The site on this CHRD domain-containing protein from Rhodospirillales poses a problem of mixed chemistry. Small nonpolar side chains lie among histidines, lysines and polar loops, so a binder must bury greasy surface without stranding groups that need hydrogen bonds. All structures and verdicts on binding here are computed, and none has been tested by experiment.

Target sequence: MLRRSLLLAGFAVAFAGTAHAAVEKFHATLSPSAEVPPTKSTGSGEANATLDTATHELTYDVTFSGFSSAVVAAHIHGPAAAGKNAGVQVPLGKAPKSPIHGTAKLTPEQEKQLASGLMYVNVHTKNNPSGAIRGQLEPMK

Starting minibinder: MELTEAELDFIEFLLTNSPLKAGETFPVKKERAEPYKAVMEEMEKKNILEVKEKDGYYYIRFEE

Folding the sequences together gives this model.
């Protein structure tokens, strides 16, 4: 005996939530020894960043302490591997205080460079205007 | 130690518009630096930086 199955049509809830990571996380330890050339700064710090690959928005959090001269700027620089210098890609603030929190929209090139470990955080001080502490943003997974 | 707003603006300009820190000198075209000439001269008078000119460029080095 054939039973009639009632097909409920017309409920189209499009769940676009494919369960792949649209978010990439990065971490850096900021140190004087990572500068090129290394500095004698007394400072230290840490950076965490989250890239939303759907919106291209980088969210960053930077902490630092222990400087003996004024902080004048902080940036993300690239493209450069550890041991090489590069220009500014993302300004993080003029004379910023710790903690730094902010967002930036990245270009496709900047996202590629970040994902490749070619971006670094740099904190500039009066006594080290080219950079006092530095660290590469490394993928966390 | 405090830097003025104008001095911080000039420092950010140098960090953004100089090609690289090779040594401690920041080369910048004079034309690009023209809006900052007054603050640059004041910082030089305060011995915060040293300025040398060559071939349409300023070569700027921070003093210790």
């Amino acid at each position: 005996m054939l039973r009639r199955s009632l097909l409920l049509a017309g409920f189209a809830v499009a769940f676009a939530g494919t369960a792949h990571a649209a978010v990439e996380k990065f971490h850096a330890t900021l140190s004087p020894s990572a500068e090129v050339p290394p500095t004698k700064s007394t400072g230290s710090g840490e950076a965490n960043a989250t890239l939303d690959t759907a919106t291209h928005e980088l969210t960053y959090d930077v902490t630092f302490s222990g400087f003996s001269s004024a902080v004048v700027a902080a940036h993300i620089h690239g493209p450069a591997a550890a041991g090489k210098n590069a220009g500014v890609q993302v300004p993080l603030g003029k004379a910023p205080k710790s903690p730094i929190h902010g967002t930036a929209k990245l270009t496709p090139e900047q996202e590629k460079q970040l994902a490749s470990g070619l971006m670094y955080v740099n904190v500039h001080t009066k006594n080290n205007p080219s950079g006092a502490i530095r660290g590469q943003l490394e993928p966390m997974k | 130690m405090e830097l003025t707003e104008a001095e911080l603006d000039f420092i950010e300009f140098l960090l953004t518009n100089s090609p690289l820190k090779a040594g401690e000198t920041f080369p910048v075209k004079k034309e690009r630096a023209e809006p900052y000439k007054a603050v640059m001269e004041e910082m030089e008078k305060k011995n915060i930086l040293e300025v040398k000119e060559k071939d349409g460029y300023y070569y700027i080095r921070f003093e210790e």

The binder's first helix lays Leu8 and Ile11 against target Val72, and Leu15 against target His75 and His124. Its Glu12 hydrogen-bonds to target His75, while Glu5 and Asp9 form salt bridges with target Lys94. Below, residues belong to the binder unless marked as the target's.

## Variant 1

What happens with Glu5 to Tyr, Thr16 to Val and Leu20 to Tyr? The variant is predicted to bind far more weakly than the start. No reliable pose emerges, but Tyr5 lacks the charge that pairs Glu5 with target Lys94, which is one plausible cost.

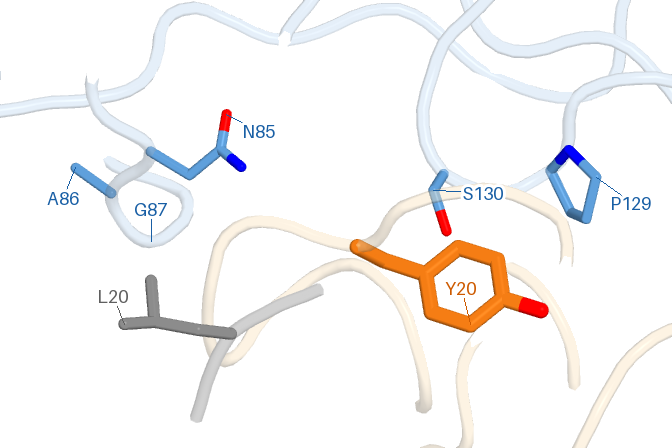
Leu20 to Tyr, laid onto the earlier pose near target Asn85 and Ala86, with the old side chain gray, the new orange and target residues blue. Dashes in these pictures mark polar contacts in a single prediction; the description keeps to bonds found in a majority of the models.

## Variant 2

How do Leu20 to Ile, Lys21 to Leu and Glu31 to Ser fare? Together they are predicted to be neutral, so the start remains the running best. Ile20 keeps leucine's contact with target Asn85 and adds target Ala86, perhaps offsetting the lost backbone hydrogen bond from position 21 to that asparagine. Position 31 stays off the interface.

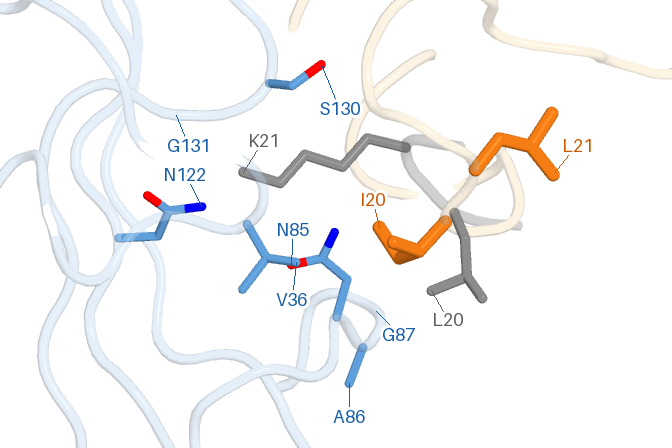
Leu20 to Ile and Lys21 to Leu near target Asn85, Ala86 and Gly87.

## Variant 3

What if Thr16 to Glu accompanies Leu20 to Ile? A weaker binder is expected. Glu16 presses on target Val88, which threonine only grazes, and position 20 leaves target Asn85. Setting a carboxylate against a nonpolar side chain may cost more than the contact returns.

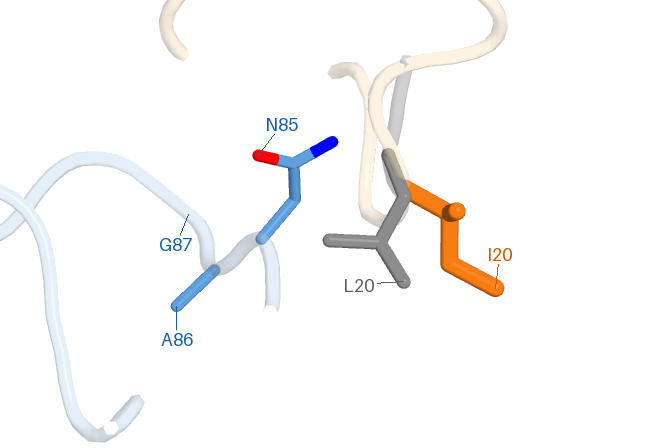
Leu20 to Ile beside target Asn85, Ala86 and Gly87.

## Variant 4

What follows from Leu3 to Val, Phe26 to Tyr and Phe62 to His? The set is predicted to be strongly deleterious. Phe26 and Phe62 originally rest on target Ser130 and Pro129, respectively. More polar rings may suit that loop poorly, though the new pose is too uncertain to tell.

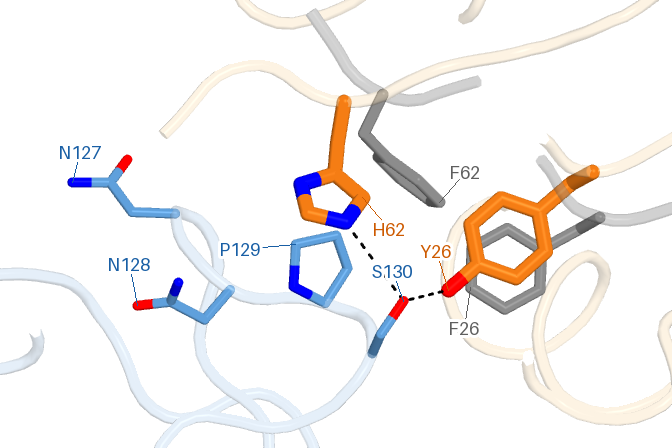
Phe62 to His and Phe26 to Tyr near target Pro129 and Ser130.

## Variant 5

What is the effect of Glu12 to Gln with Gly23 to Lys? This variant is predicted to bind more weakly, and its placement is uncertain. An uncharged amide may be a poorer partner than glutamate for target His75. Replacing the flexible glycine near target Ser130 could also strain the binder's loop.

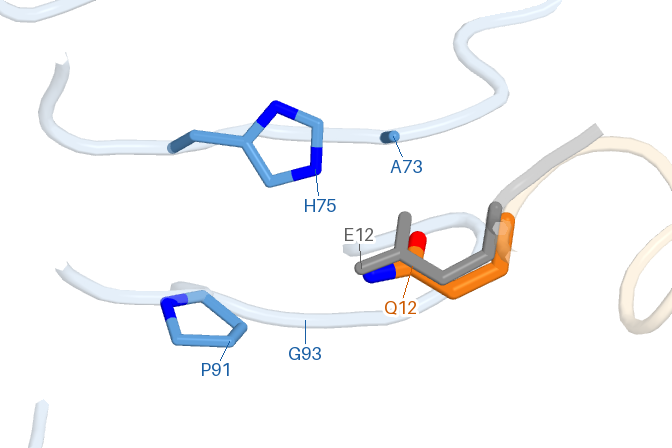
Glu12 to Gln near target Ala73, His75 and Pro91.

## Variant 6

How about Leu3 to Gln, Glu12 to Asp and Phe62 to Leu? A much weaker binder is expected. Aspartate shortens the reach toward target His75, and leucine removes the ring lying on target Pro129. Without a trustworthy pose, both explanations are tentative.

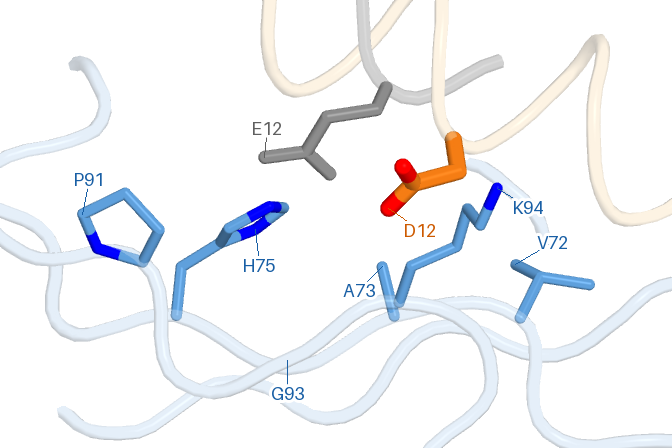
Glu12 to Asp near target His75, Pro91 and Lys94.

## Variant 7

What do Leu15 to Thr, Thr16 to Trp and Lys21 to Thr do? They are predicted to be highly deleterious, and no dependable arrangement is found. Threonine offers target His75 and His124 less nonpolar surface than Leu15 does, while tryptophan may be too bulky beside target Val88.

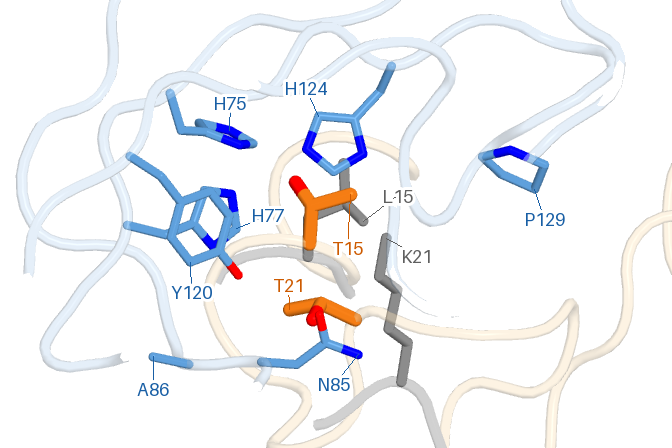
Leu15 to Thr and Lys21 to Thr near target His75, Asn85 and His124.

## Variant 8

Where do Leu15 to Phe, Lys21 to Glu and Phe26 to Val lead? The design is predicted to bind more weakly. Phenylalanine may fit the target's histidines less well than leucine, and valine may fall short of target Ser130, but the pose is unresolved.

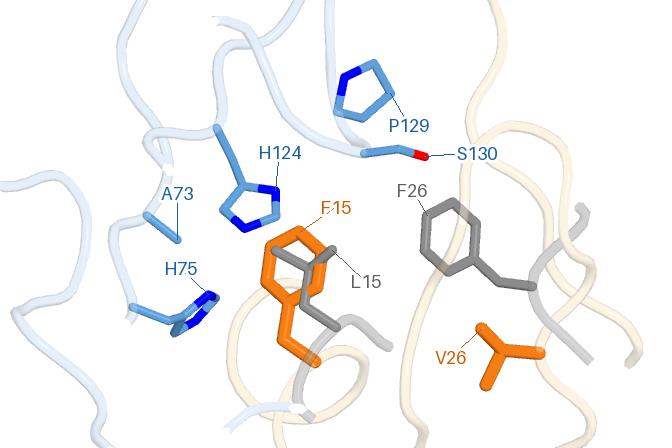
Leu15 to Phe and Phe26 to Val near target His75, His124 and Ser130.

## Variant 9

What comes of Glu24 to Lys, Pro27 to Ala and Glu50 to Lys? The variant is predicted to bind far more tightly and becomes the running best, carrying all three forward. Glu24 has no steady contact, whereas Lys24 hydrogen-bonds to the backbone of target Asn127 and lies against target Pro129. Lysine's long chain and donor tip suit such a loop.

Nearby, Lys21 gains contact with target Ala86, and Gly23 a backbone hydrogen bond to target Ser130. Positions 27 and 50 stay off the target, though they could contribute indirectly.

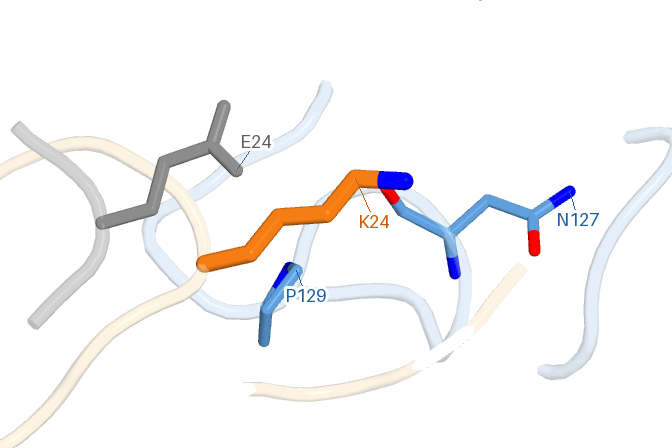
Glu24 to Lys beside target Asn127 and Pro129.

## Variant 10

What happens on adding Met1 to Glu and Leu3 to Phe? The pair is predicted to be beneficial, and both enter the running best. Leu3 only brushes target Val72, but Phe3 settles against it and target Lys126, plausibly because the larger ring covers more nonpolar surface. Glu1 comes to skim target Ala70, and Thr16 now rests on target Val88.

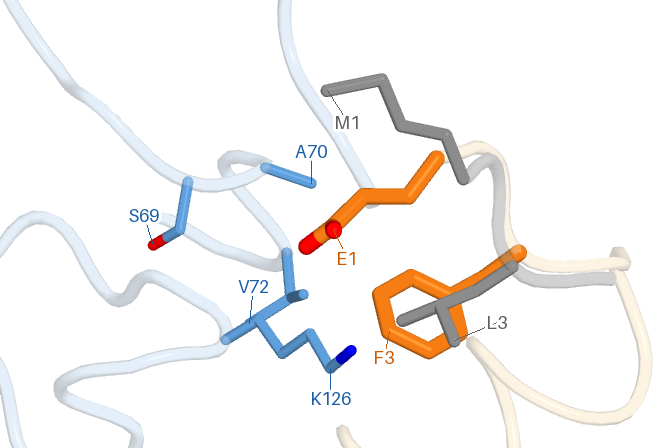
Leu3 to Phe and Met1 to Glu near target Ala70, Val72 and Lys126.

## Variant 11

How do Glu1 to Asn, Leu15 to Phe and Glu63 to Lys compare? The result is expected to be a far weaker binder. Phe15 still meets both target histidines and Asn1 gains a backbone hydrogen bond to target Lys126, but Lys21 stops packing against target Asn85 and Ala86. The larger ring may shift the binder, and Lys63 puts a like charge where glutamate brushes target Lys126.

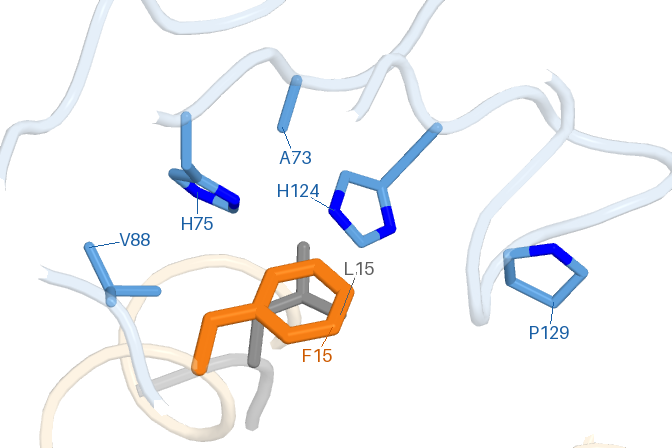
Leu15 to Phe near target His75, Val88 and His124.

## Variant 12

What about Phe26 to Tyr with Glu64 to Ile? These mutations are predicted to be strongly deleterious. Position 26 trades packing on target Pro129 for a hydrogen bond to target Ser130, and Ile64 reaches target Lys126. Meanwhile, Ile11 loses target Val72 and Thr16 loses target Val88, suggesting that the new contacts unseat the helix.

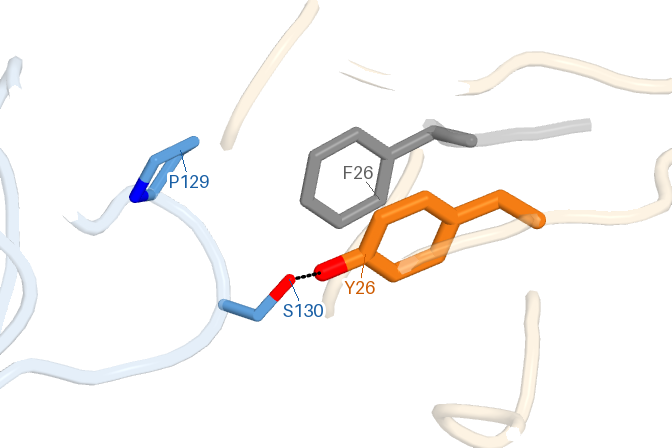
Phe26 to Tyr beside target Pro129 and Ser130.

## Variant 13

What do Leu20 to Pro and Lys37 to Arg bring? The design is predicted to bind much more weakly. Leu20 has no steady contact in the running best, but Pro20 takes over target Asn85 and Ala86 from Lys21, whose backbone hydrogen bond moves to target Ser130. Ala22 meets target Pro37, and position 37 of the binder stays clear. Proline's rigid backbone probably reshapes the loop.

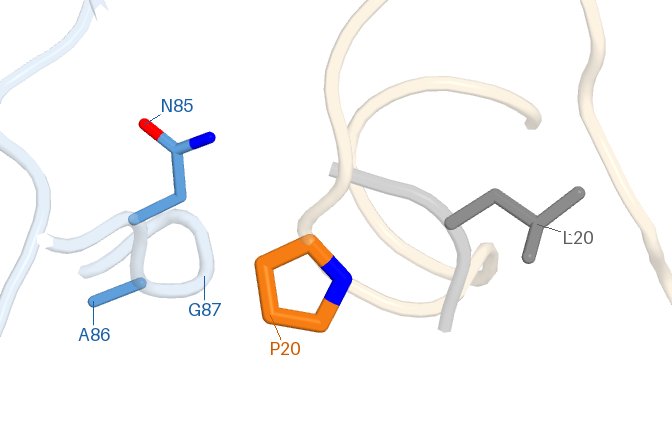
Leu20 to Pro near target Asn85 and Ala86, with the old binder laid onto the new pose.

## Variant 14

How does Ser18 to Gly with Arg61 to Lys turn out? A far weaker binder is expected. Neither position touches the target steadily before or after, so direct contacts do not explain this. Although Phe26 gains target Ser130, Lys21 loses target Asn85 and Thr16 loses target Val88, perhaps because glycine loosens the loop.

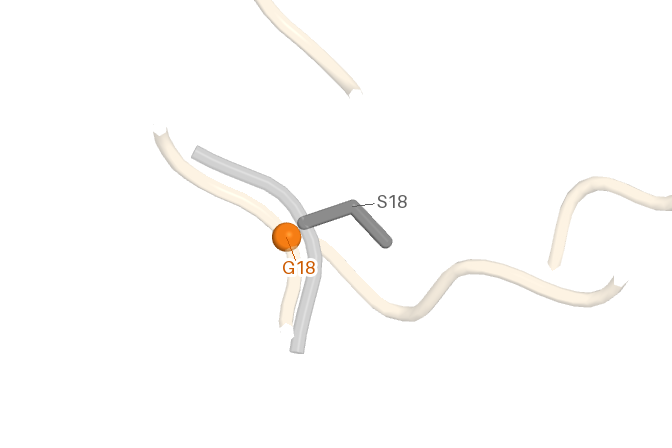
Ser18 to Gly, with no target residue close enough to draw.

## Variant 15

What results from Thr16 to Val with Leu20 to Pro? This combination is predicted to be very deleterious. Val16 keeps threonine's contact with target Val88, while Pro20 again displaces Lys21 from its packing on target Asn85 and Ala86. The repetition points to proline without isolating it.

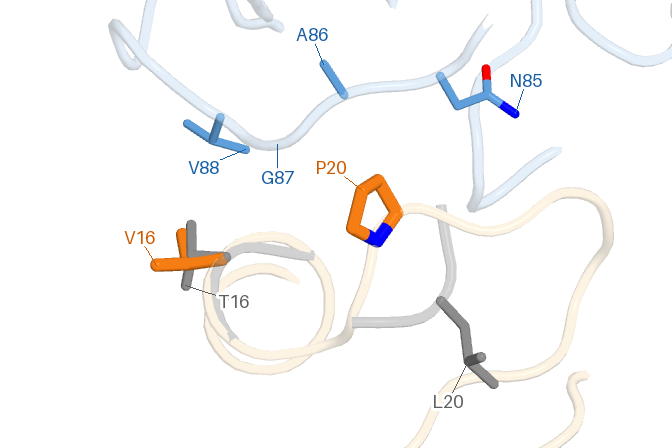
Leu20 to Pro and Thr16 to Val near target Asn85, Ala86 and Val88, with the old binder laid onto the new pose.

## Variant 16

What is the verdict on Glu1 to Met and Glu12 to Asp? The variant is predicted to bind far more weakly. Met1 skims target Ala70 just as glutamate does. Asp12 retains the hydrogen bond to target His75 but no longer packs against it, and Thr16 leaves target Val88. Glutamate's extra methylene appears to matter.

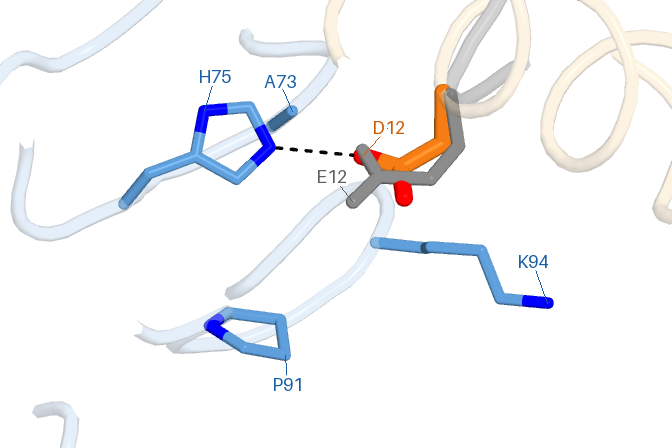
Glu12 to Asp near target Ala73, His75 and Pro91.

## Variant 17

How do Leu15 to Asn, Lys21 to Leu and Asn47 to Gly perform? The outcome is expected to be a much weaker binder. Asn15 keeps both histidine contacts and adds hydrogen bonds to target His124 and the backbone of target Pro129, yet these may not repay stripping water from its amide. Position 21 loses target Gly87, Thr16 loses target Val88, and Phe26 gains target Ser130. Position 47 stays off the interface.

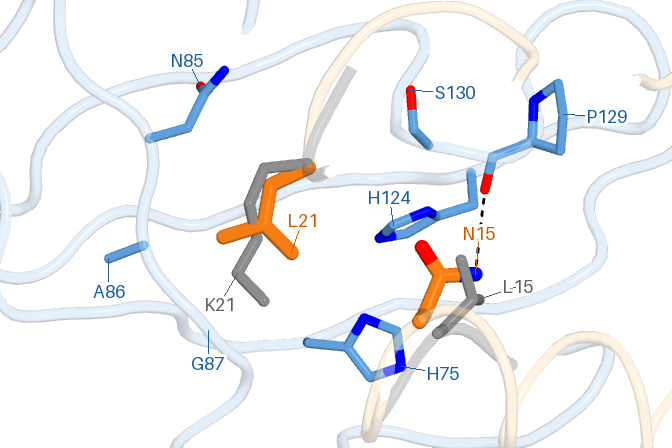
Leu15 to Asn and Lys21 to Leu near target His75, Asn85 and His124.

## What the target asks for

The best design overall is variant 10, which carries Met1 to Glu, Leu3 to Phe, Glu24 to Lys, Pro27 to Ala and Glu50 to Lys. It is predicted to bind far more tightly than the start, with a confidently modelled interface.

Final sequence: EEFTEAELDFIEFLLTNSPLKAGKTFAVKKERAEPYKAVMEEMEKKNILKVKEKDGYYYIRFEE

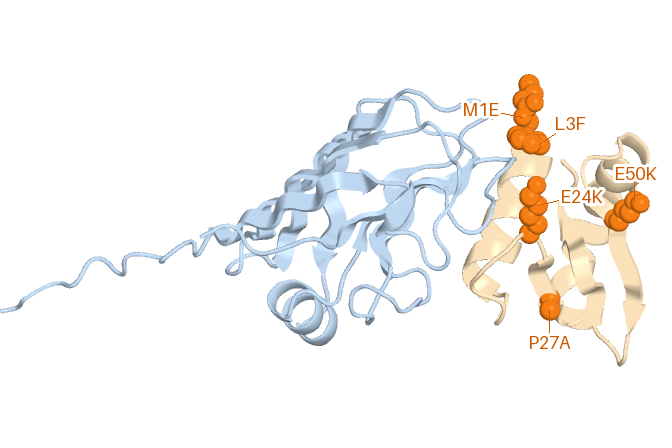
The final complex, with the target pale blue, the binder pale orange and side chains that differ from the start as orange spheres.

Mutations always come in groups here, so single-position preferences are inferences. The predictions favor nonpolar cover for target Val72 from Phe3, Leu8 and Ile11, with acidic Glu5 and Asp9 facing target Lys94. At the target's histidines, they favor full-length glutamate at 12 and leucine at 15, with compact Thr16 beside target Val88.

Around the target's loops, they favor Lys21 against target Asn85 through Gly87, Gly23 bonding to target Ser130, and Lys24, Phe26 and Phe62 gathered on target Pro129. They disfavor shortening or neutralizing Glu12, polar or aromatic replacements at 15, tyrosine at 26, glycine at 18 and proline at 20. An added hydrogen bond is best avoided when it comes at the expense of existing packing.